Biochemist: The surface in question belongs to a DUF982 domain-containing protein from a Rhizobium species. It consists of two helical stretches and the loop between them, and a nanobody covers it. These are the starting sequences.
Target: MDMWKPPVIIIGTESGAMFTIADSRAAIDFLLMRWTGKLSPAYQTAIYVCGRSIADQKETAAAQEAFLAVLSDAEIAFDFLQ
Binder: EVQLVESGGGLVQAGGSLRLSCAASGFTLSNYLTTWYRQAPGKEREWVAAIQPKIQIGYADSVKGRFTISRDNSKNTVYLQMNSLKPEDTAVYYCNVFGLRRGDPLLDYWGQGTQVTVSS

Predicted starting complex, target first:
């Protein structure tokens, strides 16, 4: 069980597109394929923690927290999808 | 079948330059995050530079302005150009390739490392 509860919705992208991130796989896909900001220490931490969460099928809360830290560091607005 | 091979390390005097290469075989590098890490004796591995599929780039503060990461897709190789080298840059440098492709397992590969030694 690797779903985030609740999922995160990314609102403040430069393009105006919204993205729903419901697990660590979606987070990594966003960071690899949709990310347009600089690659920072927070970015690297999120990649590592989300990757570990997939591999170990654990630590989903830590993965979500690390991902949100990337969004906060880049001042990208998000909300939780309730 | 999947291989990452780092090369280009060596001994250089402070102020000098080296270019490291991370050559991949068995997969297409440009689909993944490529990261250079380094580890000096007795220290934890530290992040140095990264390049991702959309060509976004990042550097650790300690190397910003002196190191440049780049990717040559025709050679399936990522480079780290290291200028103005300092004794503090002495370490084994590792390249890591990480990511997902649709339908593929998570890729997380490390090279064997290449030694960089900067003499004062």
């Amino acid at each position: 069980m690797d779903m985030w509860k609740p999922p995160v919705i990314i609102i403040g992208t430069e393009s105006g597109a919204m993205f729903t991130i419901a697990d660590s796989r979606a987070a990594i896909d966003f960071l690899l394929m949709r990310w347009t900001g600089k690659l920072s220490p927070a970015y690297q931490t999120a990649i590592y923690v989300c990757g570990r969460s997939i591999a170990d099928q654990k630590e989903t809360a830590a993965a979500q927290e690390a991902f949100l830290a990337v969004l906060s560091d880049a001042e990208i607005a998000f909300d939780f999808l309730q | 079948e999947v291989q990452l091979v780092e090369s280009g390390g060596g001994l250089v005097q402070a102020g000098g330059s080296l270019r490291l290469s991370c050559a991949a075989s068995g997969f297409t590098l440009s689909n993944y995050l490529t990261t250079w890490y380094r580890q000096a004796p007795g220290k934890e591995r530290e992040w140095v530079a990264a390049i991702q599929p959309k060509i976004q780039i990042g550097y650790a503060d300690s190397v910003k302005g002196r190191f440049t990461i780049s990717r040559d897709n025709s050679k399936n190789t990522v480079y780290l150009q290291m200028n103005s080298l300092k004794p503090e840059d002495t370490a084994v440098y590792y390249c890591n390739v990480f990511g997902l492709r649709r339908g593929d397992p998570l890729l997380d590969y490390w090279g064997q490392g290449t030694q960089v030694t900067v003499s004062s």
How does the binder sit there, and how far can we trust the picture?

Structural biologist: In the starting model, CDR1 and CDR3 lie mainly on the helices, while CDR2 reaches the connecting loop and the helix end beside it. Everything here is computed: a structure prediction model's view of the interface, not a laboratory assay, settles each outcome. Whether any of these designs really binds is unknown. A mutant becomes the working design only if it is predicted to be better; otherwise it is dropped.

Biochemist: Start in CDR2. Gln56 touches target Thr36 and Leu39, Ile57 shares a backbone-to-backbone hydrogen bond with Leu39, and Gly58 grazes Leu39. Evaluate the effect on predicted affinity of isoleucine in place of Gln56, tyrosine in place of Ile57 and tyrosine in place of Gly58.

Structural biologist: Predicted affinity decreases, by a wide margin. The model no longer places the binder with confidence, so there are no new contacts to read. Two tyrosines add a lot of bulk beside Leu39, which may be the trouble, but the three replacements can't be separated.

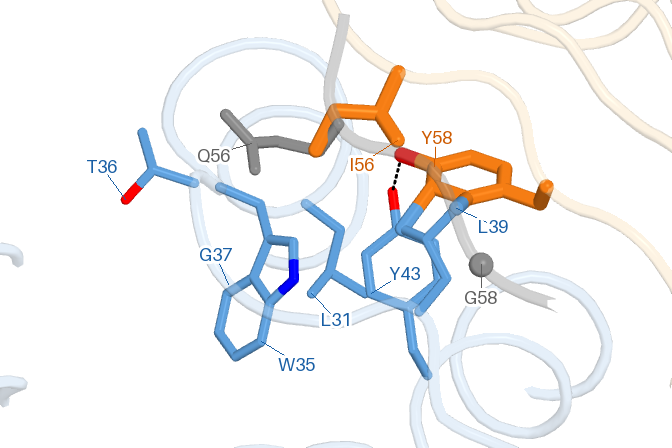
Isoleucine in place of Gln56 and tyrosine in place of Gly58, near target Trp35, Thr36 and Leu39; old side chains are gray, new ones orange and target residues blue. In every panel, a dashed line is a polar contact in that particular model; the discussion ignores those that don't recur across predictions.

Biochemist: In CDR1, Leu33 rests against target Tyr43 and Ile47. Does lysine in place of Leu33 give this binder better predicted affinity than the working design has?

Structural biologist: No, far poorer affinity is expected. The binding pose becomes uncertain. This is a single replacement, so the loss is its own: a positive charge probably sits badly where a greasy side chain met Ile47.

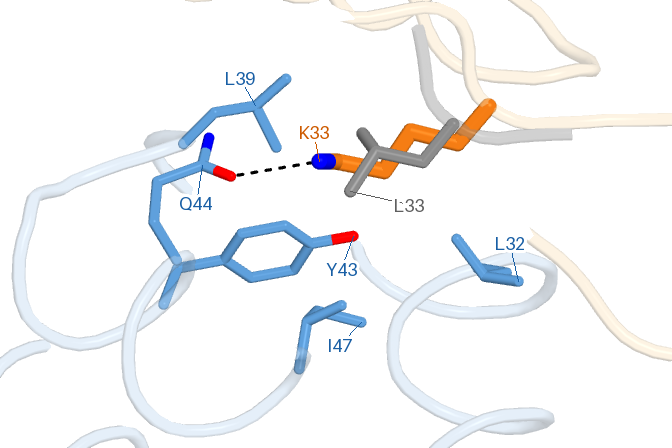
Lysine in place of Leu33, with target Leu32, Leu39, Tyr43, Gln44 and Ile47.

Biochemist: Now keep position 33 greasy but make it aromatic: phenylalanine in place of Leu33, with asparagine in place of Thr35, which only brushes target Gln44. Does this mutant retain less predicted affinity than the working design?

Structural biologist: Yes, it retains far less. Again no trustworthy pose emerges. Phenylalanine is larger than leucine and may not fit against Tyr43 and Ile47, though the asparagine could share the blame.

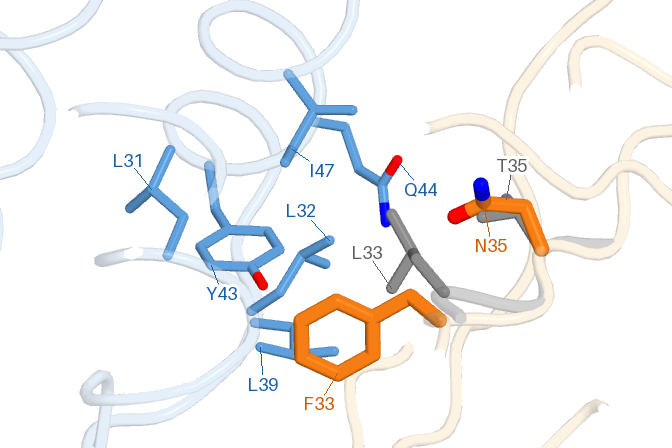
Phenylalanine in place of Leu33 and asparagine in place of Thr35, laid onto the earlier design's pose, with target Tyr43, Gln44 and Ile47.

Biochemist: What happens to predicted affinity when three replacements arrive together: aspartate in place of Leu33, aspartate in place of Lys54 and asparagine in place of Phe98? Leu33 has the contacts already described, Lys54 lies against target Met33, and Phe98, in CDR3, covers Ile28, Ile47 and Gly51.

Structural biologist: It falls steeply, and the model loses its grip on how the partners meet. Two greasy side chains give way to polar or charged ones, which likely suits Ile28 and Ile47 poorly. The separate costs stay unknown.

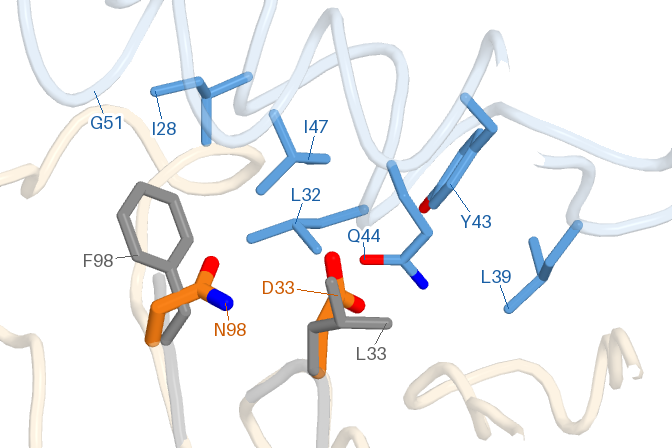
Aspartate in place of Leu33 and asparagine in place of Phe98, laid onto the earlier design's pose, with target Ile28, Tyr43, Ile47 and Gly51.

Biochemist: Arg101 in CDR3 has no lasting contact with the target. Suppose threonine stood in place of Arg101. Would this become a poorer binder by prediction?

Structural biologist: No, a better one, and it becomes the working design. Thr101 doesn't touch the target either. The gains appear elsewhere: binder Thr35 now lies against target Gln44, and binder Trp47 hydrogen-bonds to it. How a distant replacement brings that about, the contacts don't show.

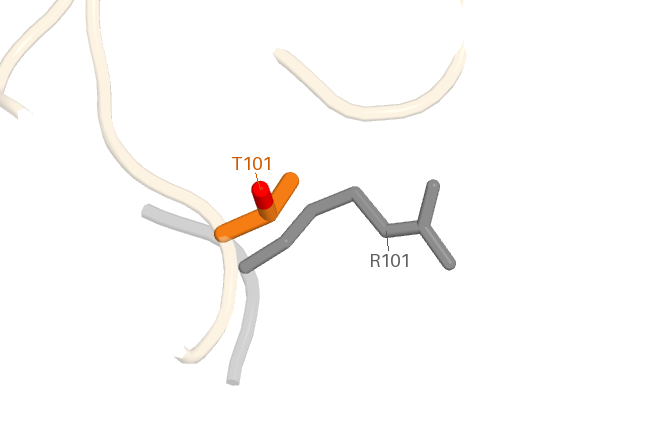
Threonine in place of Arg101; no target residue is close enough to be drawn.

Biochemist: Back to CDR2. Pro53 sits on target Leu32 and Met33, Ile57 keeps its backbone pairing with Leu39, and Tyr59 skims Leu39. Evaluate the effect on predicted affinity of glutamate in place of Pro53, leucine in place of Ile57 and isoleucine in place of Tyr59.

Structural biologist: Predicted affinity decreases sharply, with no dependable pose. Glutamate puts a negative charge beside two greasy residues, a plausible cost, but the other two changes can't be cleared.

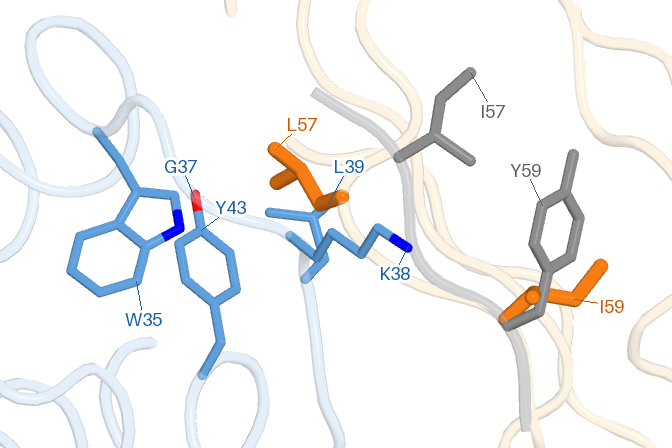
Leucine in place of Ile57 and isoleucine in place of Tyr59, laid onto the earlier design's pose, with target Trp35, Lys38, Leu39 and Tyr43.

Biochemist: In the working design, the Gln52 side chain hydrogen-bonds to the backbone of target Leu31 and touches Leu39. Gly58 grazes Leu39, and Phe98 meets Ile47 and Tyr48. Do histidine in place of Gln52, arginine in place of Gly58 and methionine in place of Phe98 give better predicted affinity?

Structural biologist: No, much poorer affinity. The interface can't be modelled reliably, so any reason is tentative. Arginine is far larger than glycine and may crowd Leu39, but nothing isolates it from its companions.

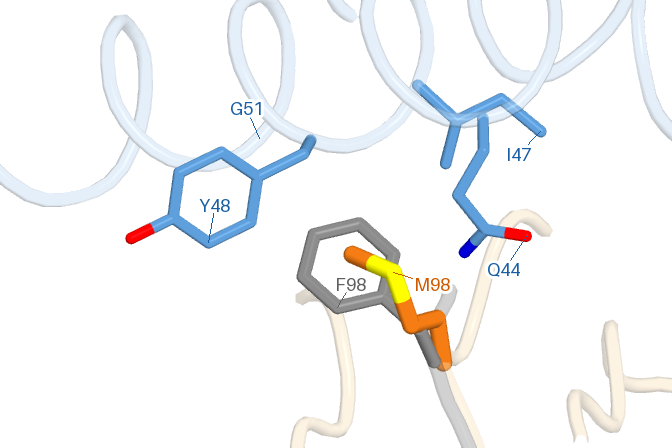
Methionine in place of Phe98, laid onto the earlier design's pose, with target Gln44, Ile47, Tyr48 and Gly51.

Biochemist: Next, methionine in place of Leu33, serine in place of Pro53 and arginine in place of Gly99. Leu33 touches target Tyr43 and Ile47, Pro53 covers Leu32 and Met33, and Gly99 lightly meets Leu32. Does this mutant retain less predicted affinity than the working design?

Structural biologist: Yes, far less. Binder Met33 touches target Leu39 and Tyr43 but not Ile47, while Ser53 and Arg99 hold nothing steadily. Gln56 gains a hydrogen bond to the Trp35 backbone, but Gln52 loses both its contacts and Lys54 leaves target Met33. Small, polar serine is probably a weak substitute for proline on that greasy patch; its share of the loss is unknown.

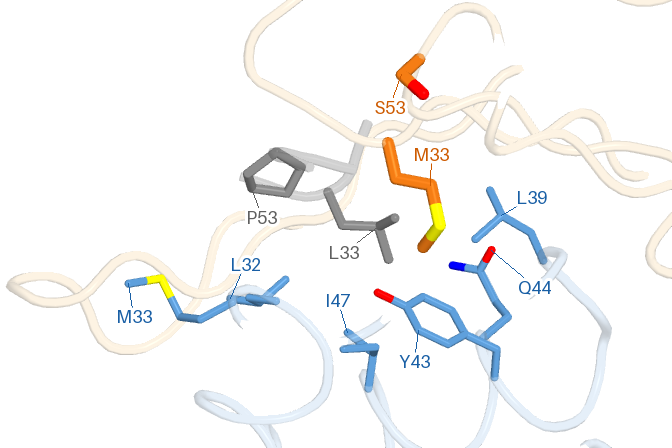
Methionine in place of Leu33 and serine in place of Pro53, with target Leu32, Met33, Leu39, Tyr43 and Ile47.

Biochemist: What happens to predicted affinity when methionine replaces Leu33 again, this time with lysine in place of Tyr59, the residue that skims target Leu39?

Structural biologist: It falls a long way. Binder Met33 reaches target Leu32 and Tyr43, again without Ile47, and Lys59 finds no stable partner. Binder Thr35 and Trp47 also let go of Gln44. Methionine is greasy too, so greasiness alone may not be enough at position 33, though Lys59 may contribute.

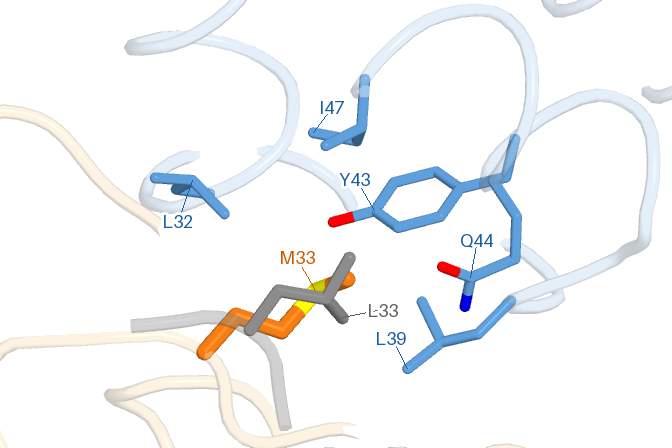
Methionine in place of Leu33, with target Leu32, Leu39, Tyr43, Gln44 and Ile47.

Biochemist: Gln56 still touches target Thr36 and Leu39. Suppose arginine stood in place of Gln56, with nothing else changed. Would this be a poorer binder by prediction?

Structural biologist: Yes, a poorer one, though not drastically so. Arg56 touches the same two residues, Thr36 and Leu39, so the contacts don't explain the drop.

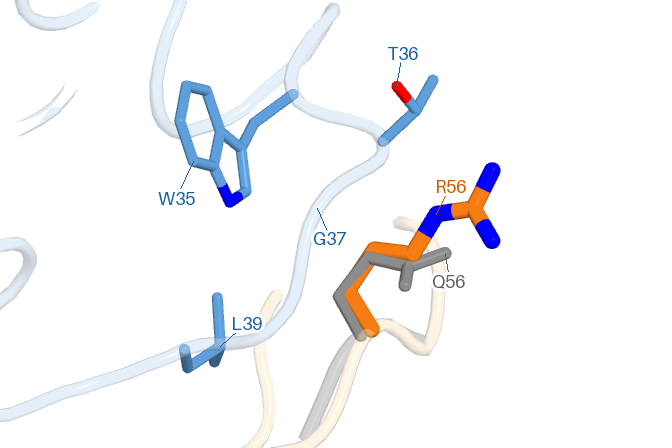
Arginine in place of Gln56, with target Trp35, Thr36, Gly37 and Leu39.

Biochemist: Evaluate the effect on predicted affinity of phenylalanine in place of Leu33 and phenylalanine in place of Leu100. Leu33 lies on target Tyr43 and Ile47, and Leu100, in CDR3, on Arg25 and Ile28.

Structural biologist: Predicted affinity decreases greatly, and the pose can't be trusted. Both replacements enlarge a leucine that already has partners, so crowding is a fair guess, but which one matters more is open.

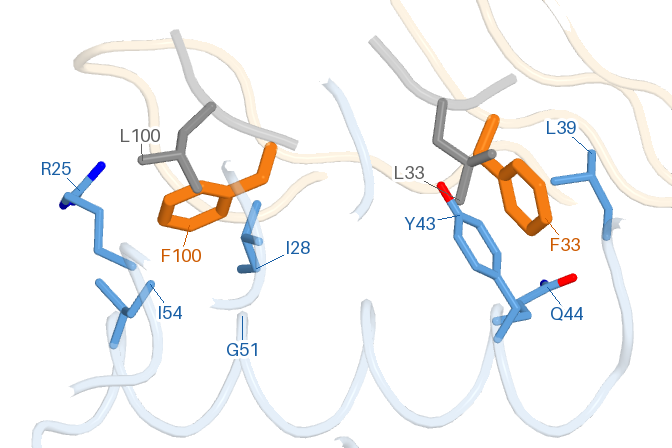
Phenylalanine in place of Leu33 and in place of Leu100, with target Arg25, Ile28, Tyr43 and Ile54.

Biochemist: Try arginine at 56 in company: asparagine in place of Gln52, arginine in place of Gln56 and tyrosine in place of Asp108. Gln52 bonds to the backbone of target Leu31 and touches Leu39, Gln56 touches Thr36 and Leu39, and Asp108 has no steady partner. Is predicted affinity better than the working design's?

Structural biologist: Yes, better, and all three are carried forward. Asn52 keeps its contacts and adds a hydrogen bond to target Tyr43. The Arg56 side chain now bonds to the backbone of Trp35 and Thr36, and Tyr108 lies against Tyr48. Polar groups meeting polar groups, and one aromatic meeting another, plausibly help. Arginine alone did not, so the credit belongs to the set.

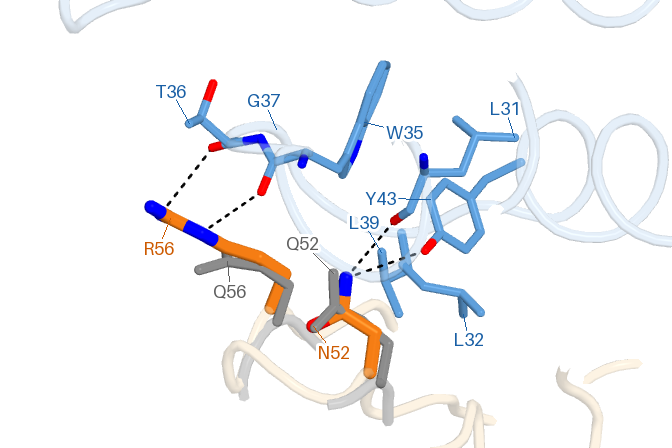
Asparagine in place of Gln52 and arginine in place of Gln56, with target Leu31, Trp35, Thr36, Leu39 and Tyr43.

Biochemist: Leu106 in CDR3 rests on target Gly51. Does tyrosine in place of Leu106 leave the binder with less predicted affinity than the working design?

Structural biologist: No, it retains about the same, so it isn't adopted. Tyr106 makes only light contact with Gly51. The leucine's contact there seems to contribute little.

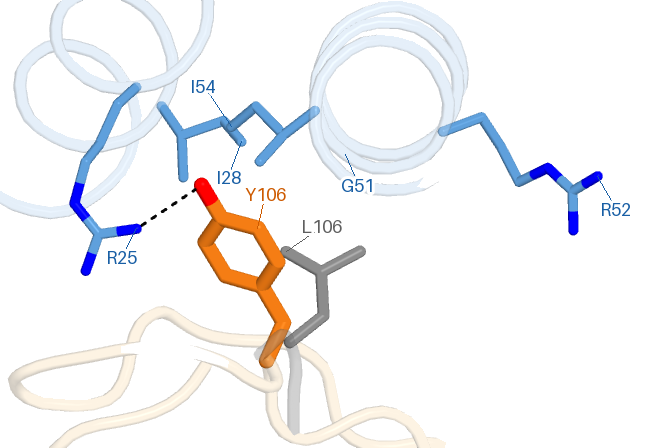
Tyrosine in place of Leu106, with target Arg25, Ile28, Gly51, Arg52 and Ile54.

Biochemist: What happens to predicted affinity with phenylalanine in place of Leu33, glutamate in place of Arg102 and arginine in place of Tyr108? Leu33 now touches target Tyr43, Arg102 touches nothing steadily, and Tyr108 meets Tyr48.

Structural biologist: It drops heavily, and the pose dissolves into uncertainty. Arginine gives up the aromatic ring that faced Tyr48, which may hurt, but phenylalanine at 33 is present as well, and the effects can't be divided.

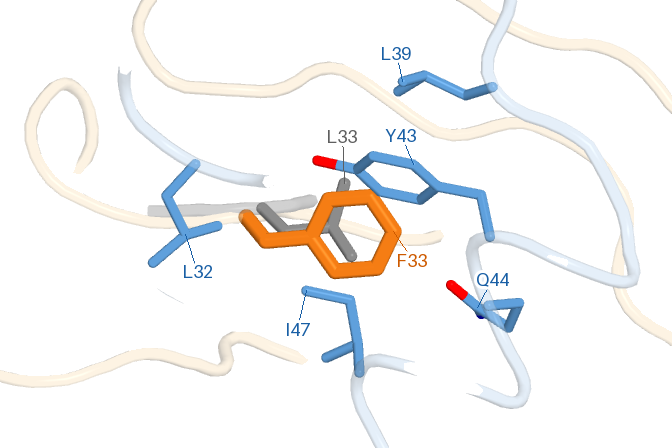
Phenylalanine in place of Leu33, with target Leu32, Leu39, Tyr43, Gln44 and Ile47.

Biochemist: Suppose isoleucine stood in place of Pro53 and alanine in place of Asp104. Pro53 covers target Leu32 and Met33, and Asp104 lightly meets Arg25 and Ile54. Would the binder be poorer by prediction?

Structural biologist: Yes, a poorer one. Ile53 keeps Leu32 but not Met33, and Ala104 only grazes Arg25. Binder Tyr37 leaves Gln44, and Asn52 and Arg56 lose hydrogen bonds to the backbone of Leu31 and Trp35. Losing aspartate's negative charge near Arg25 may also cost something, but the pair can't be untangled.

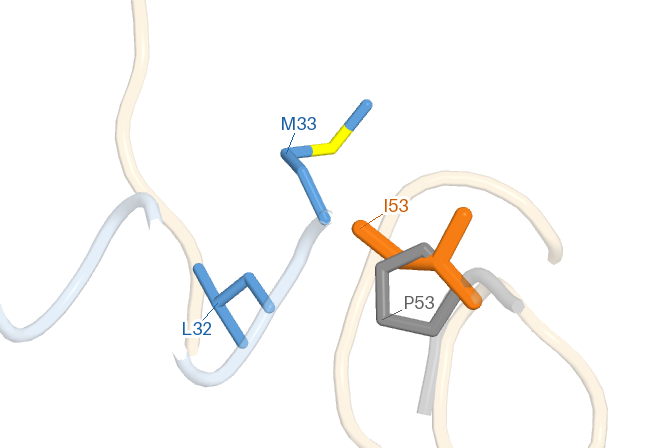
Isoleucine in place of Pro53, with target Leu32 and Met33.

Biochemist: Evaluate the effect on predicted affinity of leucine in place of Phe98 and proline in place of Arg102. Phe98 lies on target Ile28 and Ile47; Arg102 has no steady contact.

Structural biologist: Predicted affinity increases, and both join the working design. Leu98 touches target Gln44, Ile47 and Tyr48, while Pro102 stays clear of the target. Binder Leu33 now reaches Gln44, Asn96 hydrogen-bonds to it, and Leu106 meets Arg52. In exchange, Trp47 loses its bond to Gln44 and Asn52 its bond to the Leu31 backbone. The smaller leucine may let the surfaces settle better, but Pro102 could matter too.

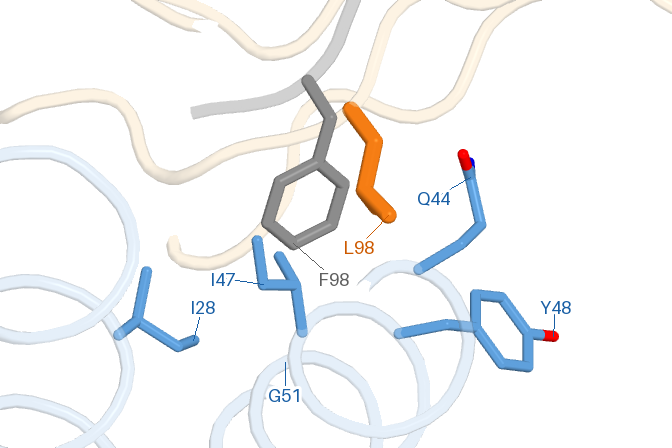
Leucine in place of Phe98, with target Ile28, Gln44, Ile47, Tyr48 and Gly51.

Biochemist: Do lysine in place of Pro53, isoleucine in place of Leu98 and glycine in place of Pro105 improve predicted affinity? Pro53 sits on target Leu32 and Met33, Leu98 on Gln44, Ile47 and Tyr48, and Pro105 on nothing steady.

Structural biologist: No, poorer affinity. Lys53 loses both partners, Ile98 keeps Ile47 and Tyr48 but not Gln44, and Gly105 makes no steady contact. A charged lysine is likely a poor match for Leu32 and Met33, though it can't be blamed alone.

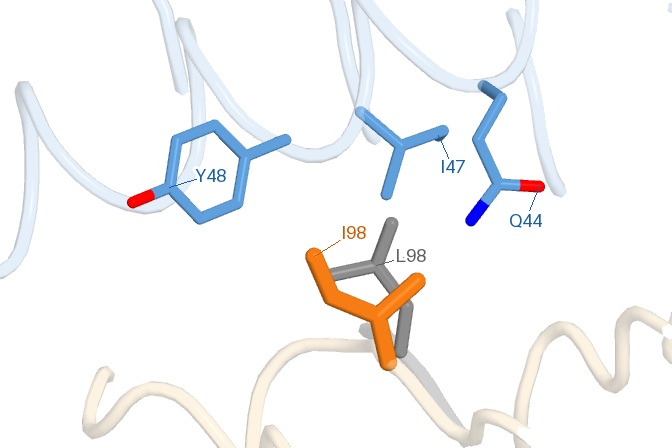
Isoleucine in place of Leu98, with target Gln44, Ile47 and Tyr48.

Biochemist: Does the mutant with leucine in place of Asn31 and leucine in place of Tyr108 retain less predicted affinity than the working design? Asn31 grazes target Leu32, and Tyr108 lies against Tyr48.

Structural biologist: No, it holds about the same, and it is set aside. Leu31 still grazes Leu32, Leu108 touches Tyr48 only lightly, and Trp47 regains its hydrogen bond to Gln44. That bond may offset the weaker contact at Tyr48.

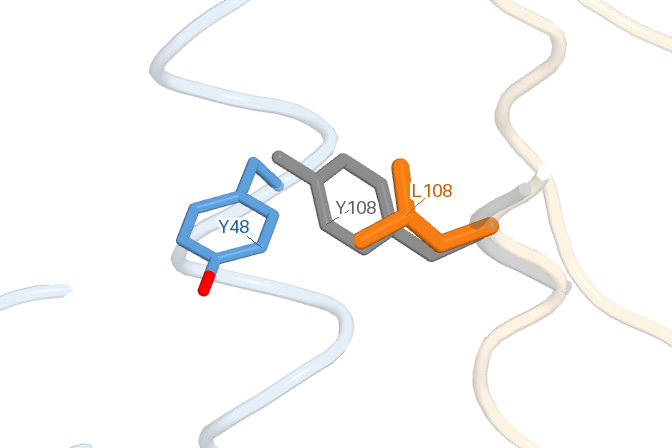
Leucine in place of Tyr108, with target Tyr48.

Biochemist: Ile51 in CDR2 only lightly touches target Leu39. What happens to predicted affinity when tryptophan takes the place of Ile51?

Structural biologist: It falls dramatically. Trp51 touches Leu39 no more firmly, and Ile57 loses its backbone hydrogen bond with that residue. Binder Tyr37 gains one to Gln44, which evidently doesn't compensate. Tryptophan's bulk probably disturbs CDR2, and here the replacement stands alone.

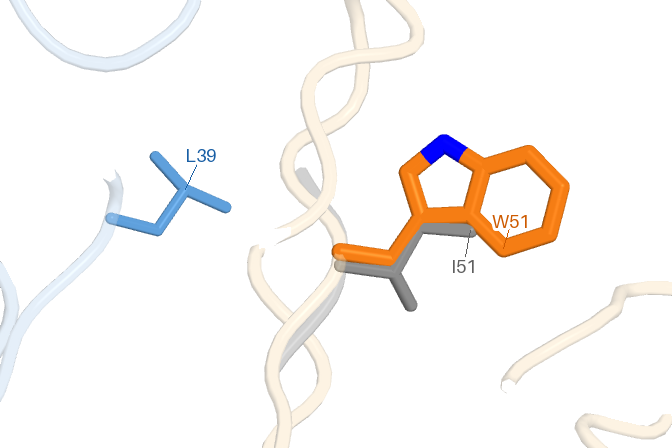
Tryptophan in place of Ile51, with target Leu39.

Biochemist: Which design comes out on top, then?

Structural biologist: The working design as it now stands, with Asn52, Arg56, Leu98, Thr101, Pro102 and Tyr108. It is predicted to be far better than the starting binder.
Best design: EVQLVESGGGLVQAGGSLRLSCAASGFTLSNYLTTWYRQAPGKEREWVAAINPKIRIGYADSVKGRFTISRDNSKNTVYLQMNSLKPEDTAVYYCNVLGLTPGDPLLYYWGQGTQVTVSS

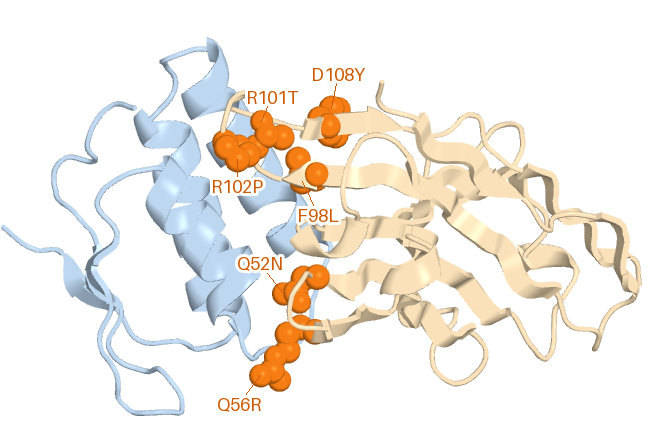
The whole final complex, target pale blue and binder pale orange, with the side chains that differ from the start as orange spheres.

Biochemist: So what does this target want from a binder?

Structural biologist: The predictions favor leucine at binder position 33, against target Tyr43 and Gln44. Lysine alone is very costly there, and phenylalanine, methionine and aspartate appear only in mutants that fall far, always with company. At 98 they favor a greasy side chain beside Ile47 and Tyr48, with leucine the best seen, though it arrived together with Pro102. Proline suits 53, over Leu32 and Met33; every mutant that replaces it does worse, though never by that change alone.

Around the connecting loop, polar side chains at 52 and 56 can reach backbone groups, but arginine at 56 is favored only together with Asn52 and Tyr108. Ile57 should keep its backbone pairing with Leu39, and tryptophan at 51 is best avoided. Positions 106 and 108 look more forgiving: tyrosine matches leucine at 106, and leucine at 108, paired with Leu31, does about as well as tyrosine. Threonine at 101 helps by itself without touching the target, a reminder that contacts don't explain everything. Above all, avoid a positive charge at 33 and excess bulk at 51, the two clearest single-replacement warnings.